A histidine beside a patch of leucine and isoleucine side chains marks the site considered here, on an EcoRII C-terminal domain-containing type II restriction endonuclease from Gammaproteobacteria. The binder is a helical minibinder of 92 residues. All structures and outcomes come from computation, and none was measured experimentally.

Target sequence: MNLLRWPILSAIAVNPEPGSRWNCTLEHLFIEHGLRHFATQAITEGNKKPDFLFPSAGAYHDTEFPVENLRMLAVKTTCKDRWRQILNEADKIHQVHLFTLQEGVSLAQYREMRESGVRLVVPSSLHKKYPEAVRAELMTLGAFIAELTGLYADIP

Starting binder sequence: MSDDDDEELDKLIKLLFKDPEFRRLLKDFIRNLSPVNEGRLVRHVTRVLRKNGKSDEQIFDVIVFLFFQDDEESKEEFLRIIEAIEEEEKKQ

Predicted starting complex, target first:
């Protein structure tokens, strides 16, 4: 079978409104790879609903849970439209993670994201589409899962 | 430099399409988008690629490629590929 008609990198089709199915895909990935400590549908300040909160909605609202151990993952298959909206989805979390399939961002755009507290999670095969200066700061999905699994290892 | 990563992803996709169970699960997922069908497909892809010695990052790249292609043209292309493979298998 010849898949050359299938332009893998350009055919990562970008839907500007990622549906709940993509969150569902990531949920299955998390569970299948050992990361069970997450919440979807959690409500934060102002009735906002980040795509994923870690390790749970309860931890986010617990005044005794260390805020430096909270994480948020937003999902935007393209980020050029509305990535700044994710900055207000969880008041306690100052560095947020953004999962994206965006093929590259300019160095200037990346610097704006970094200065705003956004860390990018990008599939490893797409890292080559980013400027070399940016690549060292990208996370893979595997690195994200491993970090969080380690962070929550002692949570029952 | 980066062409090797594209070739590896293409090889992994081709490996999956040779598997009749993958083709069945992919058709089920495309035709009936449900959490159950999605979970079955994710689990199967993970299992097949691990059995073939692939890393978690390789598995994640494949899953992202397959599941984040949700426009109608991509779905039609997946079905065309399945049909072509199944037609060739009938000739054998």
């Amino acid at each position: 079978m010849n898949l050359l008609r299938w332009p893998i990198l350009s055919a990562i089709a970008v839907n500007p409104e990622p549906g709940s199915r993509w969150n569902c895909t990531l949920e299955h990935l998390f569970i299948e790879h050992g990361l069970r400590h997450f919440a979807t549908q959690a409500i934060t300040e102002g009735n906002k609903k980040p795509d994923f909160l870690f390790p749970s909605a309860g931890a986010y609202h617990d005044t005794e849970f260390p805020v430096e151990n909270l994480r948020m993952l937003a999902v935007k298959t393209t980020c050029k439209d509305r990535w700044r909206q994710i900055l207000n989805e969880a008041d306690k979390i100052h560095q947020v993670h953004l999962f994206t399939l965006q093929e590259g961002v300019s160095l200037a755009q990346y610097r704006e994201m970094r200065e705003s507290g956004v860390r990018l999670v990008v599939p490893s095969s797409l890292h080559k589409k980013y400027p070399e200066a940016v690549r060292a700061e990208l996370m893979t999905l595997g690195a994200f899962i491993a970090e969080l699994t380690g962070l929550y290892a002692d949570i029952p | 430099m980066s062409d090797d990563d594209d070739e590896e992803l293409d090889k992994l996709i081709k490996l999956l399409f040779k598997d009749p169970e993958f083709r069945r699960l992919l058709k089920d997922f495309i035709r009936n988008l449900s959490p159950v069908n999605e979970g079955r497909l994710v689990r199967h892809v993970t299992r097949v690629l691990r059995k073939n010695g692939k890393s978690d990052e390789q598995i994640f790249d494949v899953i992202v490629f397959l599941f984040f292609q949700d426009d109608e043209e991509s779905k039609e292309e997946f079905l065309r590929i399945i049909e072509a493979i199944e037609e060739e298998e009938k000739k054998q």

Each variant introduces script-chosen replacements into the current lead, which is initially the starting binder.

The variant S2L/P35S/D56N is computed to be favorable. In binder helix 3, Ser35 gives up the proline's packing against target Cys24, but keeps the backbone hydrogen bond to target His28 and adds another through its hydroxyl. Binder Leu2 loses the serine's contacts with target Lys128, and position 56 remains peripheral. The pose also shifts, so the new bond is only one possible cause. All three replacements are carried forward.

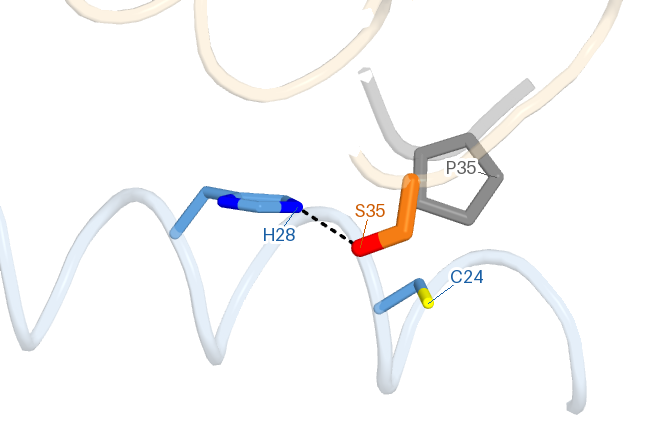
P35S beside target Cys24 and His28, with the old side chain in gray, the new one in orange and target residues in blue. In every panel, a dashed line is a polar contact in that particular model; a bond that most other predictions lack is treated as absent in the text.

F29N/I59F/F60W ranks lower than the current lead. In binder helix 4, Trp60 meets the same pocket as the phenylalanine, formed by target Leu29, His33, Leu141, Gly142 and Ile145, while Phe59 adds packing on target Leu29 and His33. Binder position 29 stays marginal, but Val64 and Phe68 lose contact with target Leu101 and Thr77, respectively. Two enlarged neighbors may disturb the seating of the helix.

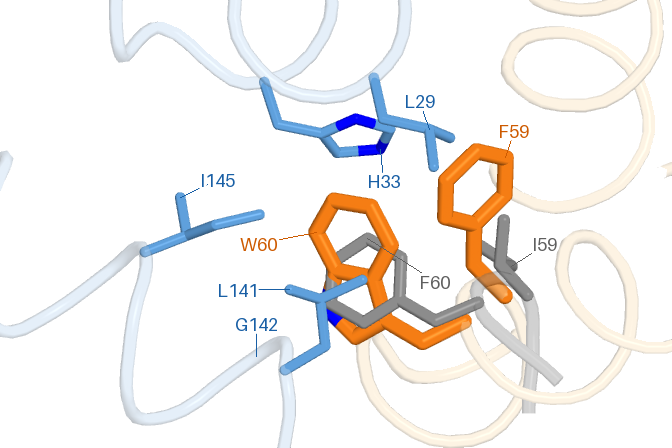
F60W and I59F with target Leu29, His33, Leu141, Gly142 and Ile145.

K14I is predicted to be neutral and is not retained. The lysine in binder helix 1 only grazes target Leu4, Arg5 and Trp6, whereas isoleucine rests against target Leu3 and Leu4. This added nonpolar contact brings no evident benefit.

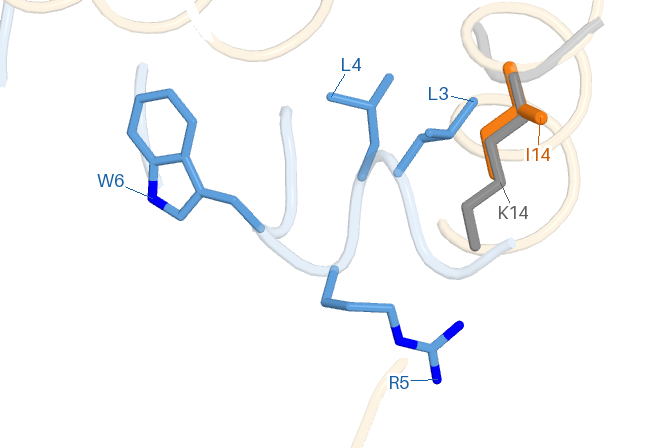
K14I near target Leu3, Leu4, Arg5 and Trp6.

R50M/E57K/Q69D gives a large predicted loss. No reliable complex is obtained, so any explanation rests on the current lead, where binder Arg50 hydrogen-bonds to target His33, Glu57 bonds to target Thr140 and the Gly142 backbone, and Gln69 makes little contact. Lysine cannot accept hydrogen bonds as a carboxylate does, which makes E57K a plausible cause.

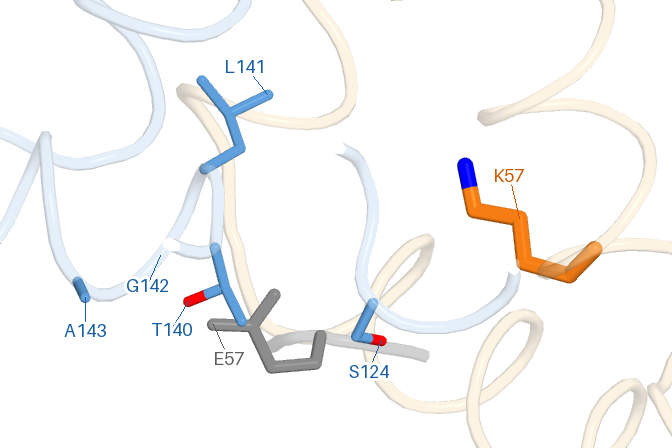
E57K superimposed on the current lead's pose, near target Ser124, Thr140 and Gly142.

V42A/I59F/F68V comes out far behind in the prediction. Binder Phe68 lies against target Trp22, Thr77, Phe99 and Leu101, a surface that valine scarcely reaches. Binder Ala42 loses the valine's contact with target His28, and Glu38 loses its bond to the target Thr25 backbone. Packing between binder Phe59 and target His33 apparently cannot offset the two shortened side chains.

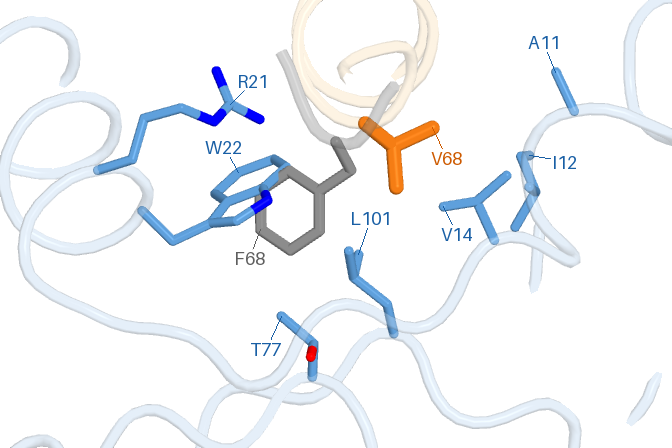
F68V with target Val14, Arg21, Trp22, Thr77 and Leu101.

With E38M/T46D/F78A, the ranking is essentially unchanged, and the current lead stands. Binder Met38 preserves packing on target Cys24, Thr25 and His28 without the glutamate's salt bridge to Arg21 or hydrogen bonds to Thr25. Binder Asp46 bonds to target His33 but sits near the like charge of Glu32, and Ala78 meets target Trp6 in a shifted pose. Gains and losses may cancel.

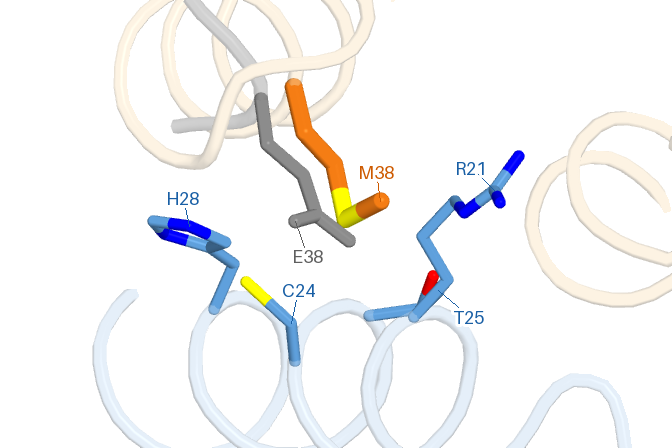
E38M beside target Arg21, Cys24, Thr25 and His28.

S35H/R43A/S74Q is predicted to be tolerated without advantage and is set aside. Binder His35 keeps both hydrogen bonds to target His28 and adds packing on Cys24. Binder Ala43 forfeits the arginine's salt bridge with target Glu32, and position 74 has no persistent contact in either form. That salt bridge seems dispensable, unless new contacts, including those of binder Thr46 with target His33, compensate.

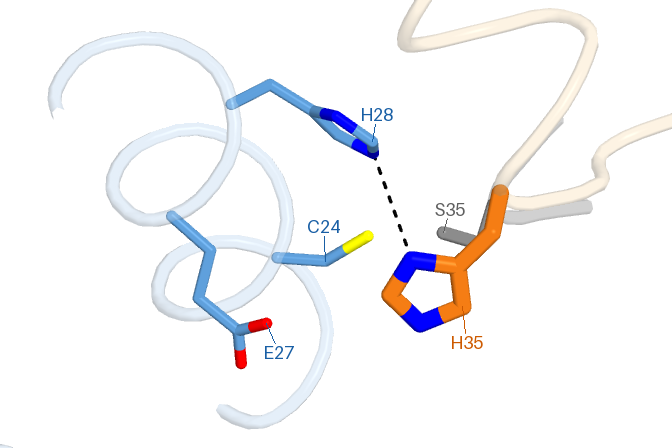
S35H beside target Cys24, Glu27 and His28.

F17W/F60V/F65H is computed to be strongly unfavorable. In the current lead, these three phenylalanines contact target Trp6, the Leu29 pocket, and Leu9 and Ile12, respectively. The variant cannot be placed with confidence. Valine probably underfills the pocket, although the bulkier tryptophan and more polar histidine may contribute.

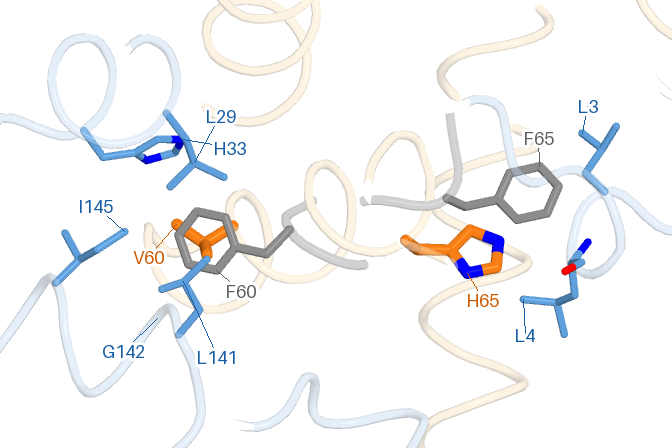
F60V and F65H with target Leu3, Leu4, Leu29, His33, Leu141 and Ile145.

D10E/F60A/F78L ranks far lower. It too lacks a dependable pose. Binder Asp10 and Phe78 have little or no target contact in the current lead, so removal of the Phe60 ring from its pocket is the likeliest cause, though it is not isolated.

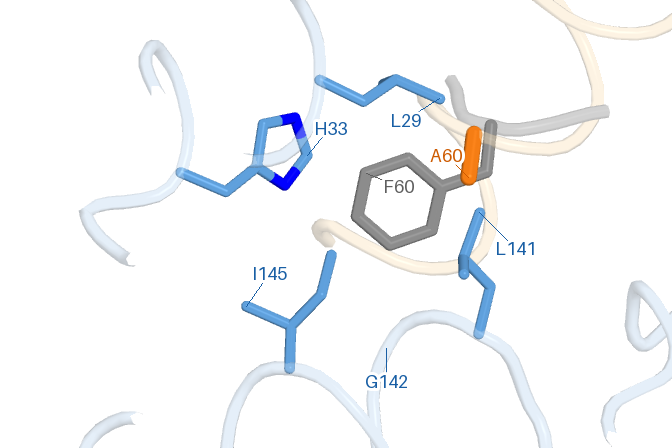
F60A with target Leu29, His33, Leu141, Gly142 and Ile145.

F67G is predicted to be severely damaging. Binder Phe67 packs against target Thr25 and makes a backbone hydrogen bond to target Arg21, and this replacement alone leaves the binding mode undefined. Glycine removes the ring and favors helices poorly, so it may weaken both the contact and the end of helix 4.

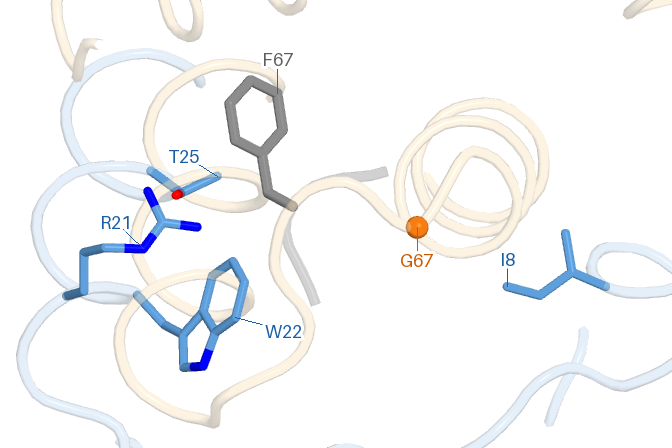
F67G superimposed on the current lead's pose, near target Ile8, Arg21, Trp22 and Thr25.

For R43Y/D61L/F68Y, the prediction is a large loss. No credible pose emerges. Leucine cannot reproduce the hydrogen bonds of binder Asp61 to target Ser124 and Ser125, and Tyr68 would bring a hydroxyl to the largely nonpolar surface around target Trp22 and Leu101. The salt bridge of binder Arg43 was removed earlier without net cost, although tyrosine there could pose its own steric problem.

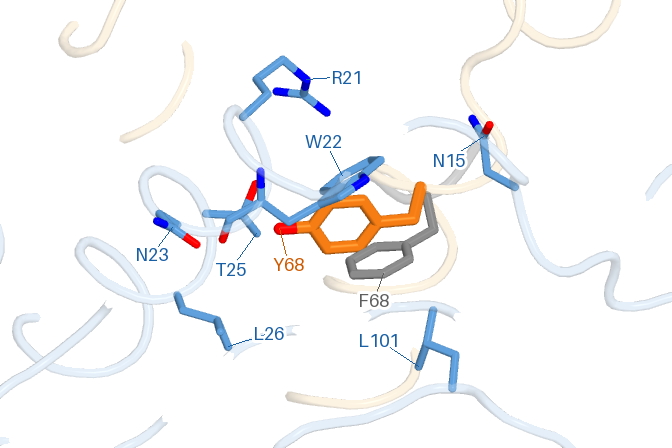
F68Y superimposed on the current lead's pose, near target Arg21, Trp22, Thr25 and Leu101.

F60Y comes out ahead in the prediction and becomes the current lead. Tyrosine keeps the phenylalanine's pocket contacts and adds a hydrogen bond to target His33. Binder Thr46 also engages that histidine, while Ile85 leaves target Leu4, but both changes also accompanied the neutral S35H/R43A/S74Q. The gain therefore probably reflects a ring that fills the pocket while offering a hydroxyl to its polar member.

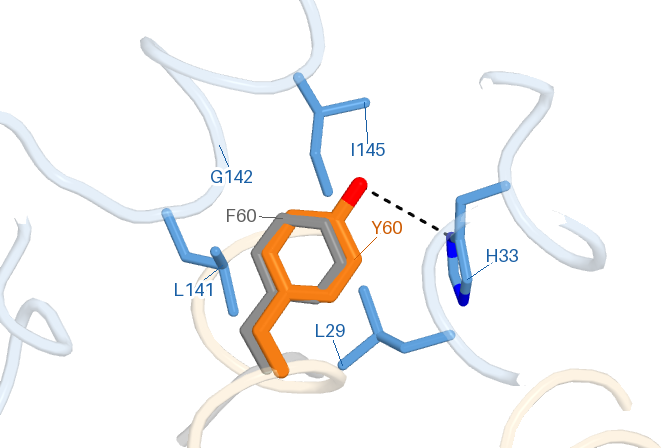
F60Y with target Leu29, His33, Leu141, Gly142 and Ile145.

L2E/R50Y/Y60K is computed to be highly unfavorable. The replaced binder residues supplied packing on target Pro7, a hydrogen bond to target His33 and the pocket-filling ring, respectively, and the variant's placement is uncertain. The cost of burying a charged lysine among target Leu29, Leu141 and Ile145 is a likely contributor.

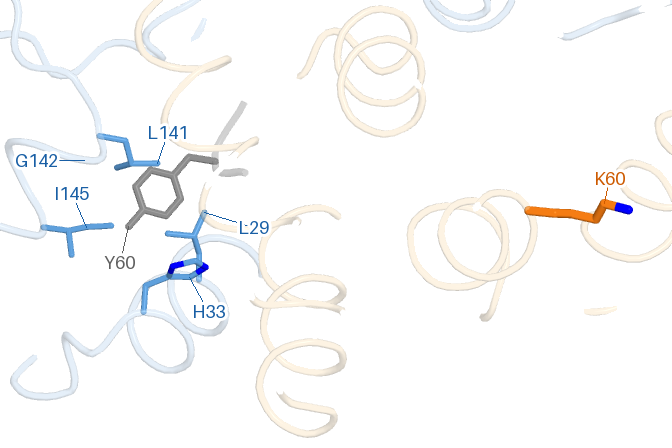
Y60K superimposed on the current lead's pose, with target Leu29, His33, Leu141 and Ile145.

D6Y/F17I/E57Y ranks far below the current lead. Binder Tyr6 trades a salt bridge with target Lys128 for packing on target Leu9 and Leu126 and a hydrogen bond to Glu103. Binder Asp3 also releases that lysine, and position 17 has no stable contact before or after. Binder Tyr57 loses the bonds to target Thr140 and Gly142. The lost polar interactions appear to outweigh the new contacts.

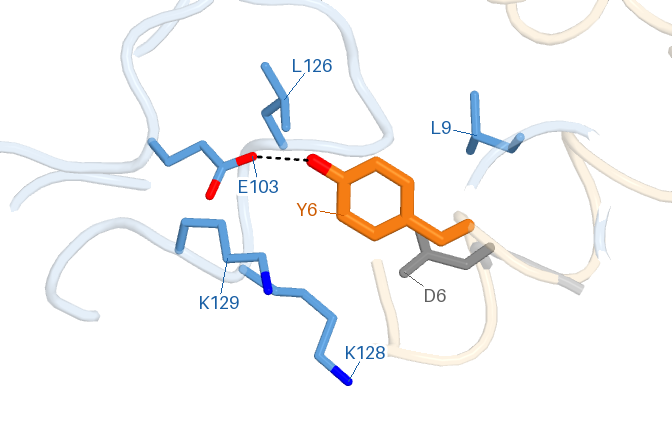
D6Y among target Leu9, Glu103, Leu126, Lys128 and Lys129.

E57A produces a large predicted loss. Alanine removes the glutamate's packing and its hydrogen bonds to target Thr140 and the Gly142 backbone. Binder Asp61 also loses its bonds to the backbone of target Ser124 and Ser125, and Asp5 its salt bridge with target Lys128. This single replacement suggests that Glu57 anchors helix 4, consistent with both earlier variants that altered it.

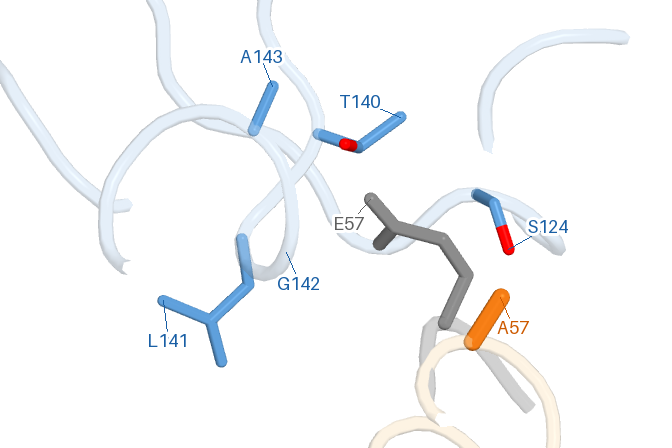
E57A near target Ser124, Thr140, Leu141, Gly142 and Ala143.

R50K/F68M/Q69R is predicted to be advantageous, and all three replacements are kept. Binder Met68 retains contact with target Leu101 and adds Val14. Where the glutamine only brushed target Ile12, Arg69 hydrogen-bonds to its backbone and lies against both Ile12 and Val14. Binder Lys50 gives up the bond to target His33, while Val64 gains packing on target Trp22 and Pro123. Long, flexible side chains reaching the target's Ile12 loop may explain the gain, but their contributions cannot be separated.

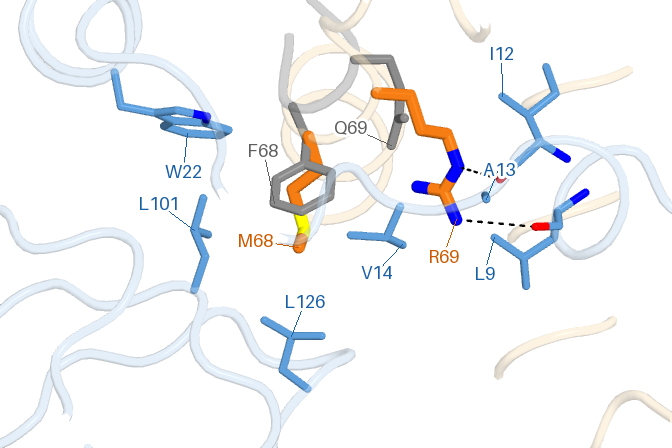
F68M and Q69R with target Ile12, Ala13, Val14, Trp22 and Leu101.

E77R comes out behind in the prediction and is not adopted. In binder helix 5, arginine keeps the glutamate's contact with target Ile12 and adds packing and a backbone hydrogen bond at Ala11. However, binder Arg69, Asp70 and Ser74 lose their hydrogen bonds to target Ile12, Asn15 and Ala13, respectively. A second arginine at this loop may disrupt the existing network.

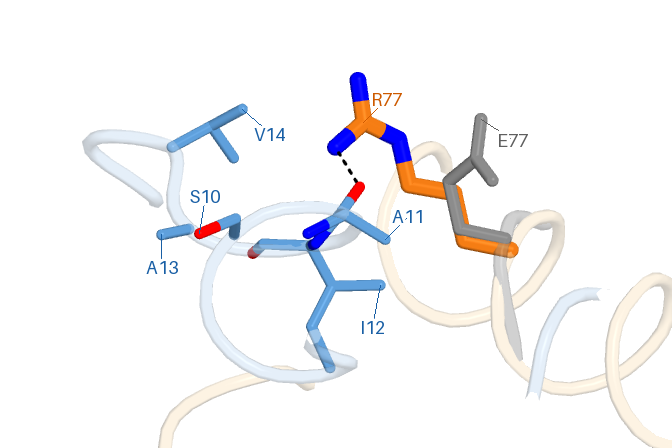
E77R beside target Ser10, Ala11, Ile12, Ala13 and Val14.

The best design overall carries S2L/P35S/R50K/D56N/F60Y/F68M/Q69R and ranks far higher than the starting binder, with a confidently predicted interface.

Final binder sequence: MLDDDDEELDKLIKLLFKDPEFRRLLKDFIRNLSSVNEGRLVRHVTRVLKKNGKSNEQIYDVIVFLFMRDDEESKEEFLRIIEAIEEEEKKQ

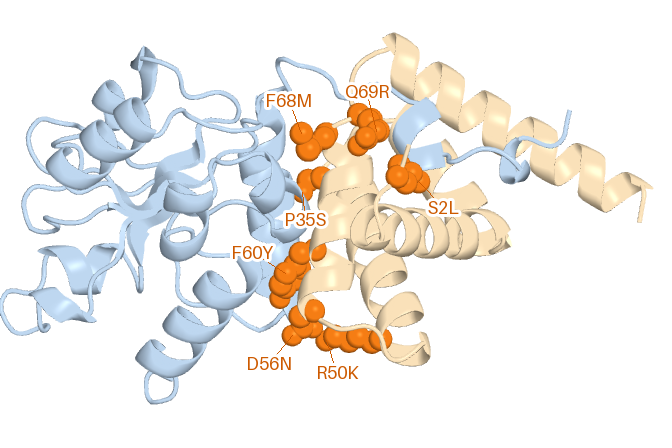
The final complex, with the target in pale blue, the binder in pale orange and side chains that differ from the start as orange spheres.

The predictions favor an interface carried by binder helix 4. Position 60 is best served by a single aromatic ring in the pocket of target Leu29, Leu141 and Ile145, preferably tyrosine, which also bonds to His33. Position 57 favors glutamate, directed at target Thr140 and the Gly142 backbone, and position 67 favors keeping phenylalanine against target Trp22 and Thr25. With support only from combined replacements, the predictions also favor a hydrogen-bonding side chain at 35 facing target His28, aspartate at 61 near target Ser125, and methionine and arginine at 68 and 69 along target Ile12 and Val14. Binder positions 14, 38 and 43 appear more permissive.

The predictions disfavor removing the carboxylate at 57, glycine at 67 and arginine at 77. Variants with small, charged or oversized residues at 60, or with valine or tyrosine at 68, also rank lower, although each carries other replacements. Added contacts are not expected to help when they come at the expense of the hydrogen-bond networks on the target's loops.